# Tuning a helical minibinder against ribosome-binding factor A

A phenylalanine sits near the middle of this site, between a patch of strands and loops and a helical stretch rich in leucines and acidic residues. The target is ribosome-binding factor A from Pseudomonadota, and the binder is a 68-residue minibinder with two helices.

Target: MLRHALAEMLARSEIHDDVLSSSVITVAEVRMTPDLKLATAYIMPLGGGDAAPVIAALEKHKKYIRSTLAKAVNLKYAPDVRFRADEGFDEAMKIERLLNSPQVRRDVEKDDE

Starting binder: SERRRRIRRIVRELRRLLRRFKRLQAELRAYAAARDAGGVIVVVDRIQETIRELIALKRELLELLAQQ

Structures and outcomes alike are computed here, with no assay behind them. Each step makes several substitutions in the binder and is compared with the parent, the best design so far.

## Step 1: V44N/K58W/L65V

What do three substitutions along helix 2 do?

Result: They are predicted to be harmless, but the parent stays. Binder N44 keeps touching target T26 and adds a hydrogen bond to V27's backbone. W58 trades a salt bridge with target E91 for contact with L98, while the shorter V65 lets go of Q103 and V104. Gains and losses may cancel.

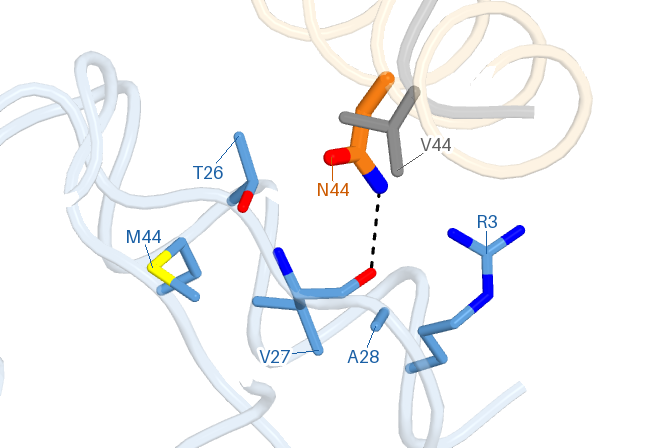
V44N near target T26 and V27, with the old side chain gray, the new one orange and target residues blue. These views use one predicted model apiece and draw its polar contacts as dashes; the discussion ignores those that don't recur across predictions.

## Step 2: L14F/L18M/D45Y

How do bulkier or longer side chains fare?

Result: The predicted loss is large, and no reliable complex emerges. In the parent, binder L14 rests against target I95 and L99, L18 meets A92 and E96, and D45 pairs with target R3. Crowding is a possible cause.

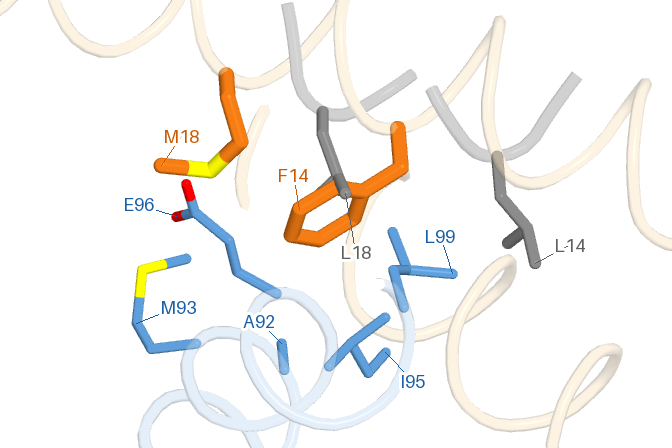
L14F/L18M beside target A92, I95, E96 and L99.

## Step 3: L14I/L28Q/R29K

What about subtler changes on helix 1?

Result: These are predicted to weaken binding. Binder I14 keeps leucine's partners, Q28 swaps nonpolar contacts for a hydrogen bond to target T26, and K29 reaches L46. Binder L18 loses target A92, but the contacts offer no clear explanation.

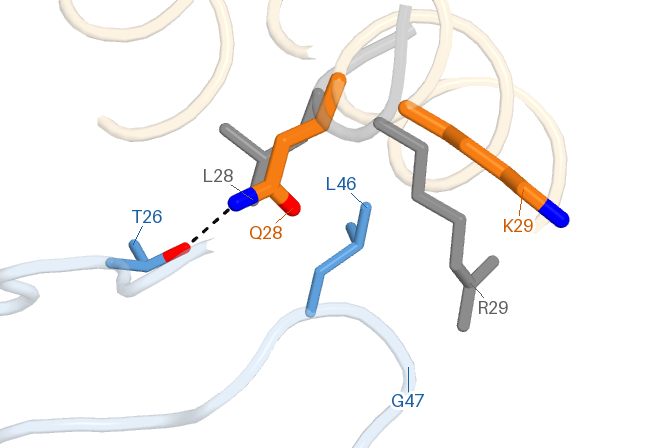
L28Q/R29K near target T26, L46 and G47.

## Step 4: L18I/L28Y/D45Q

What follows from an isoleucine, a tyrosine and one less charge?

Result: Predicted binding is about the same, so the parent stays. Binder I18 shifts from target A92 to I95. Y28 lies against target V24 and L46, with a hydrogen bond to T26. Q45 gives up the salt bridge to target R3, which seems dispensable in this combination.

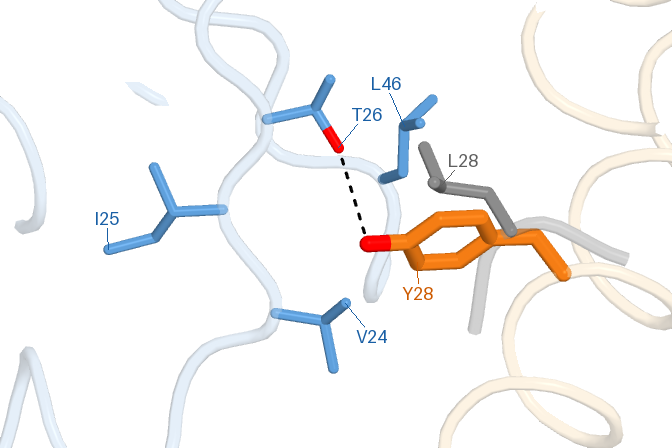
L28Y among target V24, T26 and L46.

## Step 5: R4S/R15E/L28I/L61D

How does a more acidic binder fare?

Result: It is predicted to bind far more weakly. Binder E15 gains a salt bridge to target R105, and I28 keeps its contacts. However, binder R3 and position 4 both lose their salt bridges to target D107, and D61 abandons L98. Aspartate is probably a poor partner for that leucine.

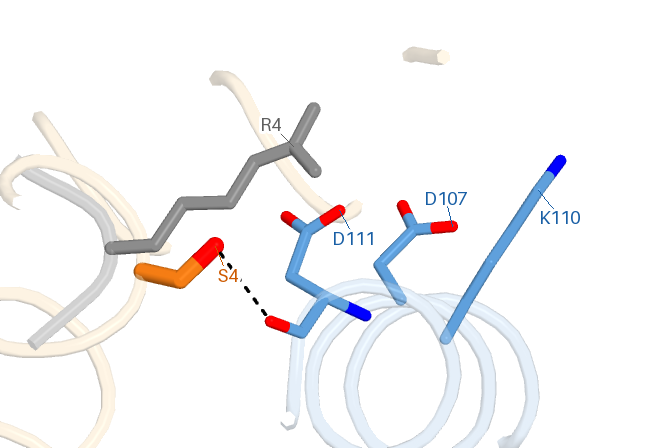
R4S near target D107, K110 and D111.

## Step 6: R29W/I47V/Q68N

What happens with one larger side chain and two smaller ones?

Result: The set is predicted to be harmless, and the parent is kept. Binder W29 covers target V24 and L46, while V47 only grazes F89, a possibly even trade. Position 68 had little contact to lose.

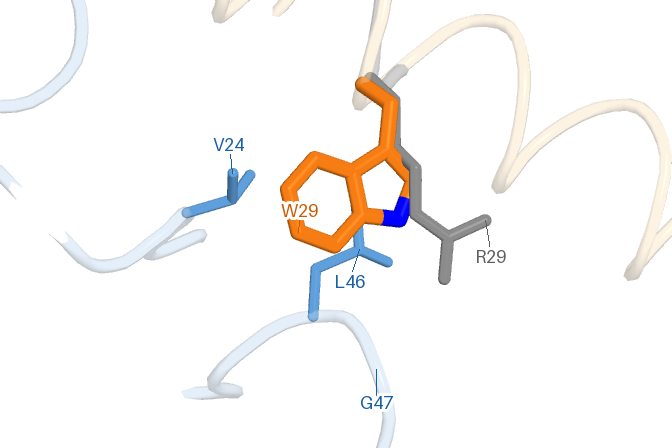
R29W beside target V24, L46 and G47.

## Step 7: R8K/Q25T/L28G/I51F

What comes of trimming helix 1 and adding a ring to helix 2?

Result: This is a predicted gain and becomes the parent. Binder K8 moves from target D111 to V108, T25 touches L46 as well as F89, and F51 lies against G88 and E91. Glycine at 28 may let the binder settle closer, since its R29 now reaches target L46 and G47. No substitution can be credited alone.

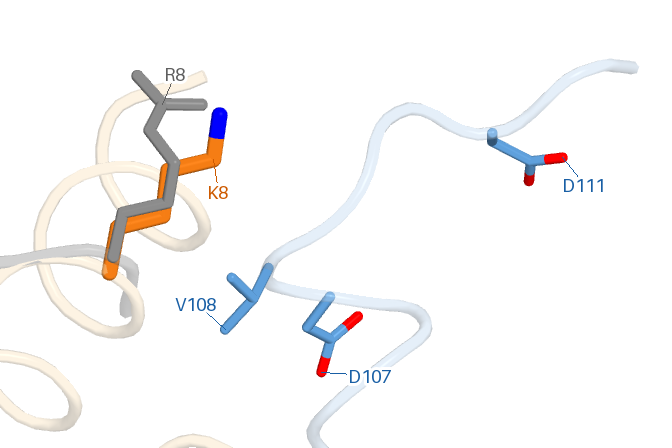
R8K near target D107, V108 and D111.

## Step 8: K58A/L61D/L65V

What if the end of helix 2 carries shorter side chains?

Result: The change is predicted to be very harmful, leaving no dependable binding geometry. The three parent residues cover target E91, I95, L98, Q103 and V104. L65V was tolerated in step 1, whereas L61D appears in a second large loss, so the aspartate is a suspect.

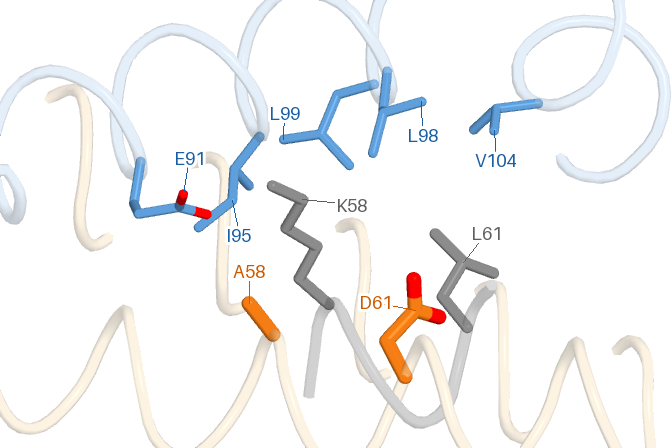
K58A/L61D facing target E91, I95 and L98.

## Step 9: V11L/L18Y/G28M

How does extra bulk along helix 1 play out?

Result: Predicted binding drops sharply, with no trustworthy placement of the binder. In the parent, V11 fits against target L99 and V108, and L18 against A92 and E96. Larger side chains may hold the helices apart.

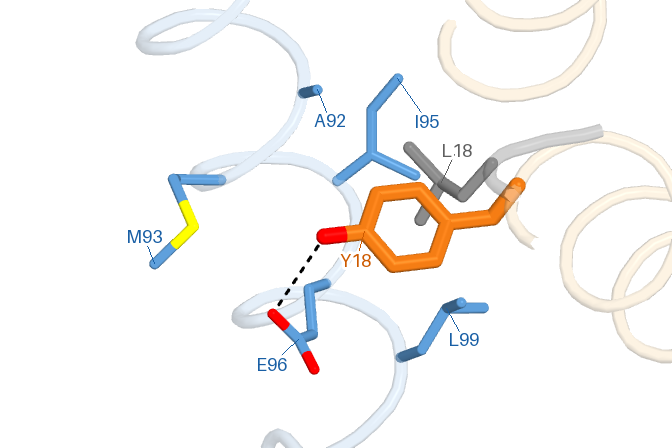
L18Y near target A92, I95 and E96.

## Step 10: I7V/R29N/I41P/K58R

What do a proline and three other substitutions bring?

Result: They bring a large predicted loss. Binder N29 hydrogen-bonds to target G47's backbone but loses arginine's hold on V24 and L46. P41 leaves target H4 and A7, and may distort helix 2. R58 loses the salt bridge to target E91, while V7 still touches D107.

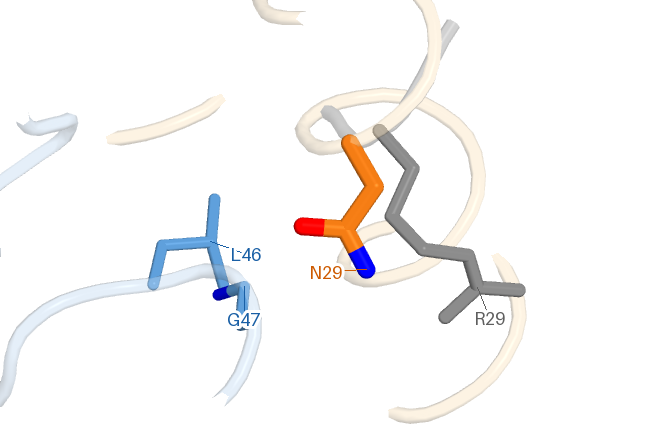
R29N near target L46 and G47, with the old binder laid onto the new pose.

## Step 11: F51W/L54N/L65E

How does helix 2 respond to a bigger ring and two polar residues?

Result: The trio is predicted to weaken binding greatly. Binder W51 adds target A28, but F21 and T25 lose target F89. N54 sets a polar amide against target I95, and E65 brings negative charge close to D107. Both look like chemical mismatches.

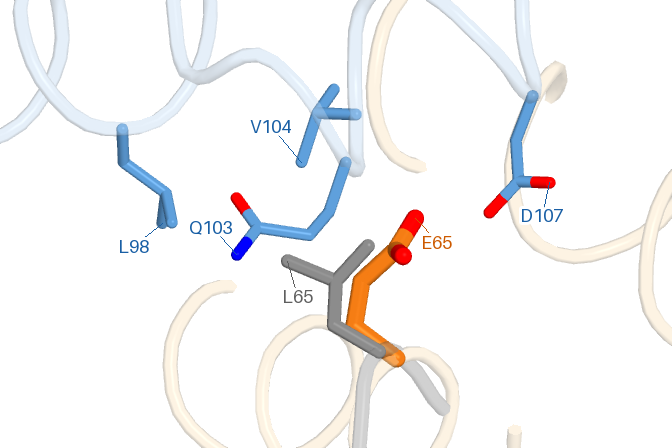
L65E near target Q103, V104 and D107.

## Step 12: R29V/A37E/F51W

What does the same tryptophan do in different company?

Result: This combination is predicted to be very harmful. Binder W51 touches more of the target, including A28 and A92, yet V29 loses the hydrogen bond to L46's backbone and E37 leaves target E8. Charge repulsion there, or the larger ring, may shift the binder.

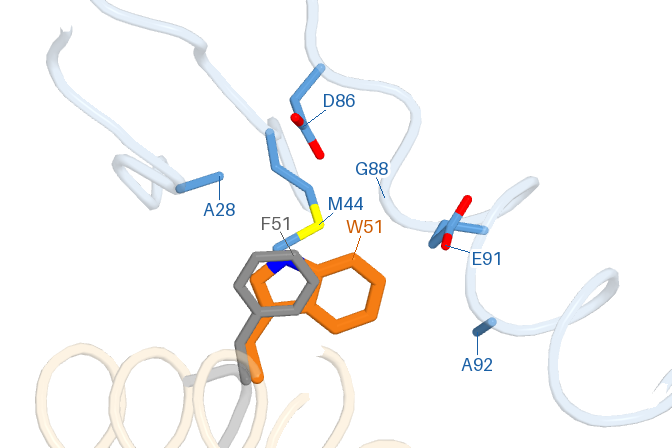
F51W among target A28, G88, E91 and A92, with the old binder laid onto the new pose.

## Step 13: F21L/K22R/A33R

What about a smaller hydrophobic residue and two arginines?

Result: They are predicted to be helpful and are carried forward. Binder L21 keeps target F89, R22 preserves the salt bridge to E96, and R33 makes no lasting contact. Elsewhere, binder I47 regains target F89 and R35 hydrogen-bonds to S13, so the benefit may be indirect.

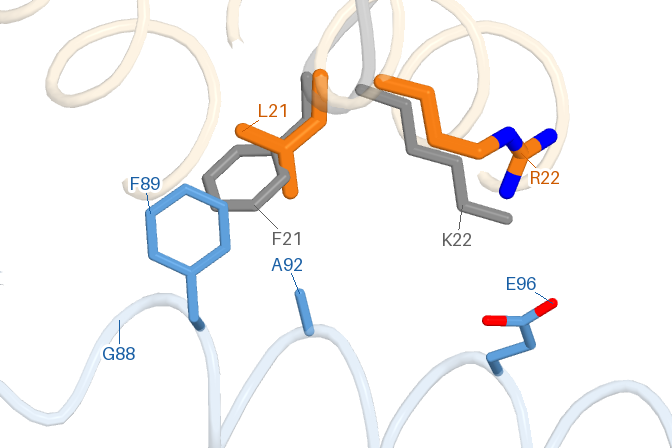
F21L/K22R beside target F89, A92 and E96.

## Step 14: R3K/L14M/L21M

How do three conservative substitutions compare?

Result: Together they are predicted to be harmful. Binder K3 drops the salt bridge to target D107, and M14 keeps L99 but loses I95. M21 still meets target F89, although binder F51 no longer does. Similar chemistry apparently does not guarantee a similar fit.

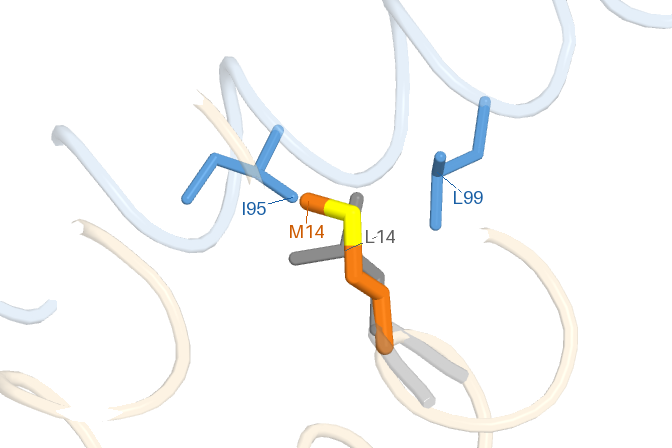
L14M beside target I95 and L99.

## Step 15: L18V/L21Q/V44I/L54N

What happens when four hydrophobic positions change together?

Result: A large predicted loss follows, and the binder finds no convincing position. Q21 and N54 replace leucines that covered target F89 and I95, plausibly weakening the nonpolar core. The effects of V18 and I44 cannot be separated from theirs.

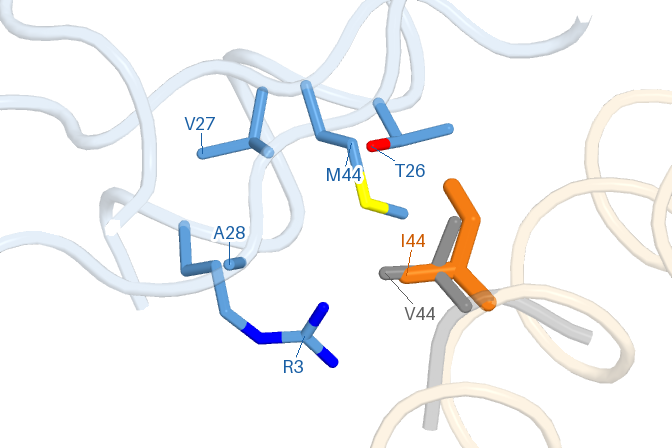
V44I near target T26, A28 and M44.

## Step 16: R35K/A37P/I41L/L54Y

What comes of reworking the loop and helix 2?

Result: Binding is predicted to weaken severely, and the modelled complex is uncertain. In the parent, R35 hydrogen-bonds to target R12 and S13, A37 touches E8, I41 meets H4 and A7, and L54 covers I95. Proline could alter the helix's start, or tyrosine could crowd I95.

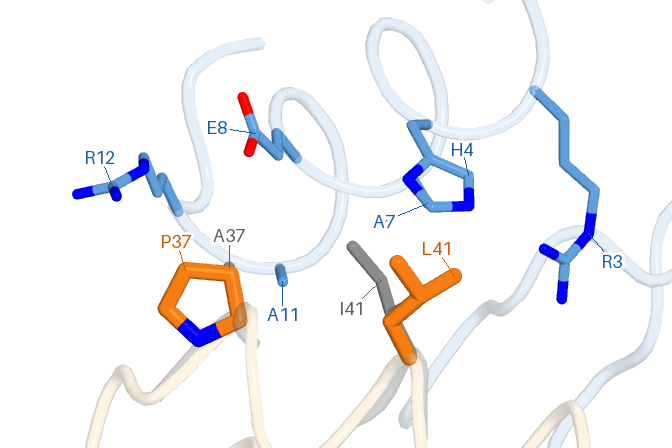
I41L/A37P near target H4, A7 and E8, with the variant laid onto the earlier design's pose.

## Step 17: T25R/Q48M/I55Y

What do an arginine, a methionine and a tyrosine do mid-interface?

Result: They are predicted to strengthen binding, giving a new parent. Binder R25 hydrogen-bonds to the backbone of target P45 and L46 while touching F89, a plausible use of its long chain and polar tip. M48 keeps target A28, and Y55 reaches E91, which isoleucine missed in the parent. The credit belongs to the set.

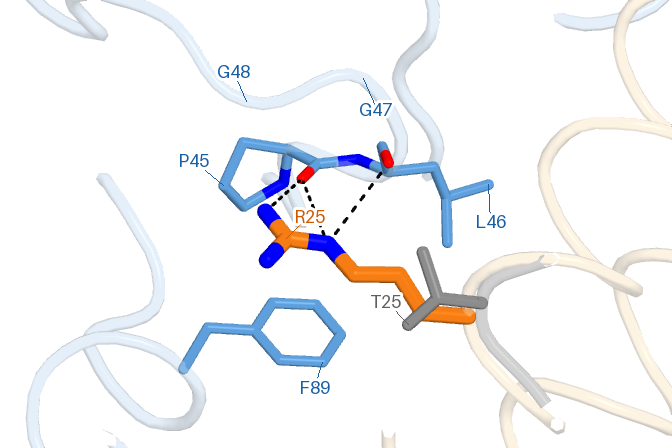
T25R near target P45, L46 and F89.

## Step 18: R4Y/K8N/L54S

How does the binder do with fewer positive charges and a serine?

Result: The predicted loss is large. Binder Y4 and N8 still contact target D111, but both salt bridges to D112 disappear. S54 leaves target I95 to hydrogen-bond with E91. The new hydrogen bonds apparently do not make up for lost charge pairing and nonpolar contact.

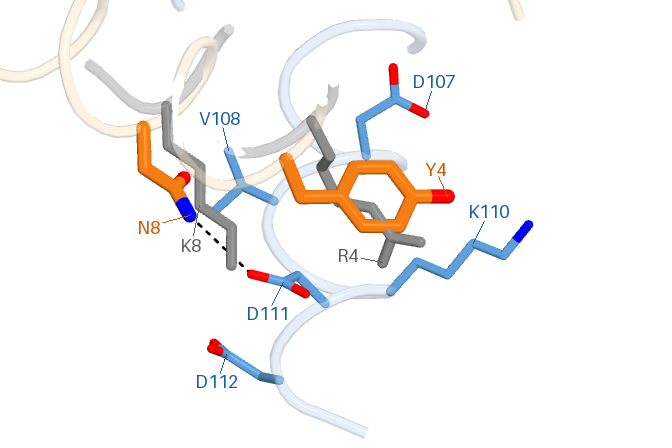
R4Y/K8N near target D107, D111 and D112.

## What this target wants

The best design comes from step 17. It carries R8K/F21L/K22R/Q25R/L28G/A33R/Q48M/I51F/I55Y and is predicted to bind far better than the start, with a confidently modelled interface.

Final binder: SERRRRIKRIVRELRRLLRRLRRLRAEGRAYARARDAGGVIVVVDRIMETFRELYALKRELLELLAQQ

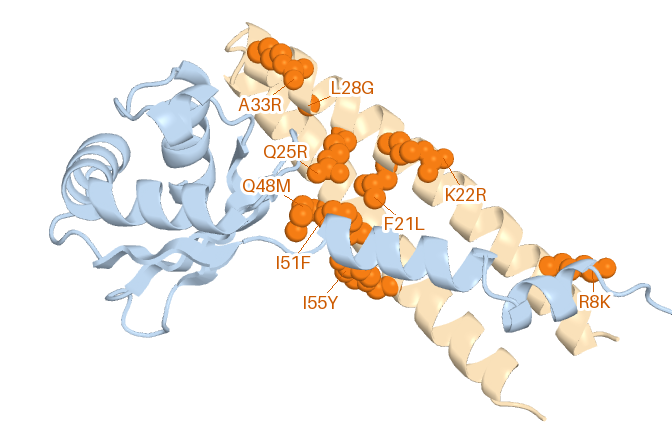
The final complex, with the target pale blue, the binder pale orange and side chains that differ from the start as orange spheres.

The predictions favor medium-sized hydrophobic residues at binder positions 11, 14, 18, 54, 61 and 62, along the target stretch containing A92, I95, L98 and L99. Binder L21, I47 and F51 surround target F89.

They also favor positive charge at binder 3, 4 and 8, facing target D107 and D112, and at 22, facing E96. Arginines at binder 25 and 29 suit the backbone around target L46, while Y55 and K58 meet E91.

The predictions argue against aspartate at binder 61, tryptophan at 51, prolines in helix 2, and replacing L14 or L54. Each appears only in predicted losses, though always alongside other substitutions, so these are patterns and not isolated effects.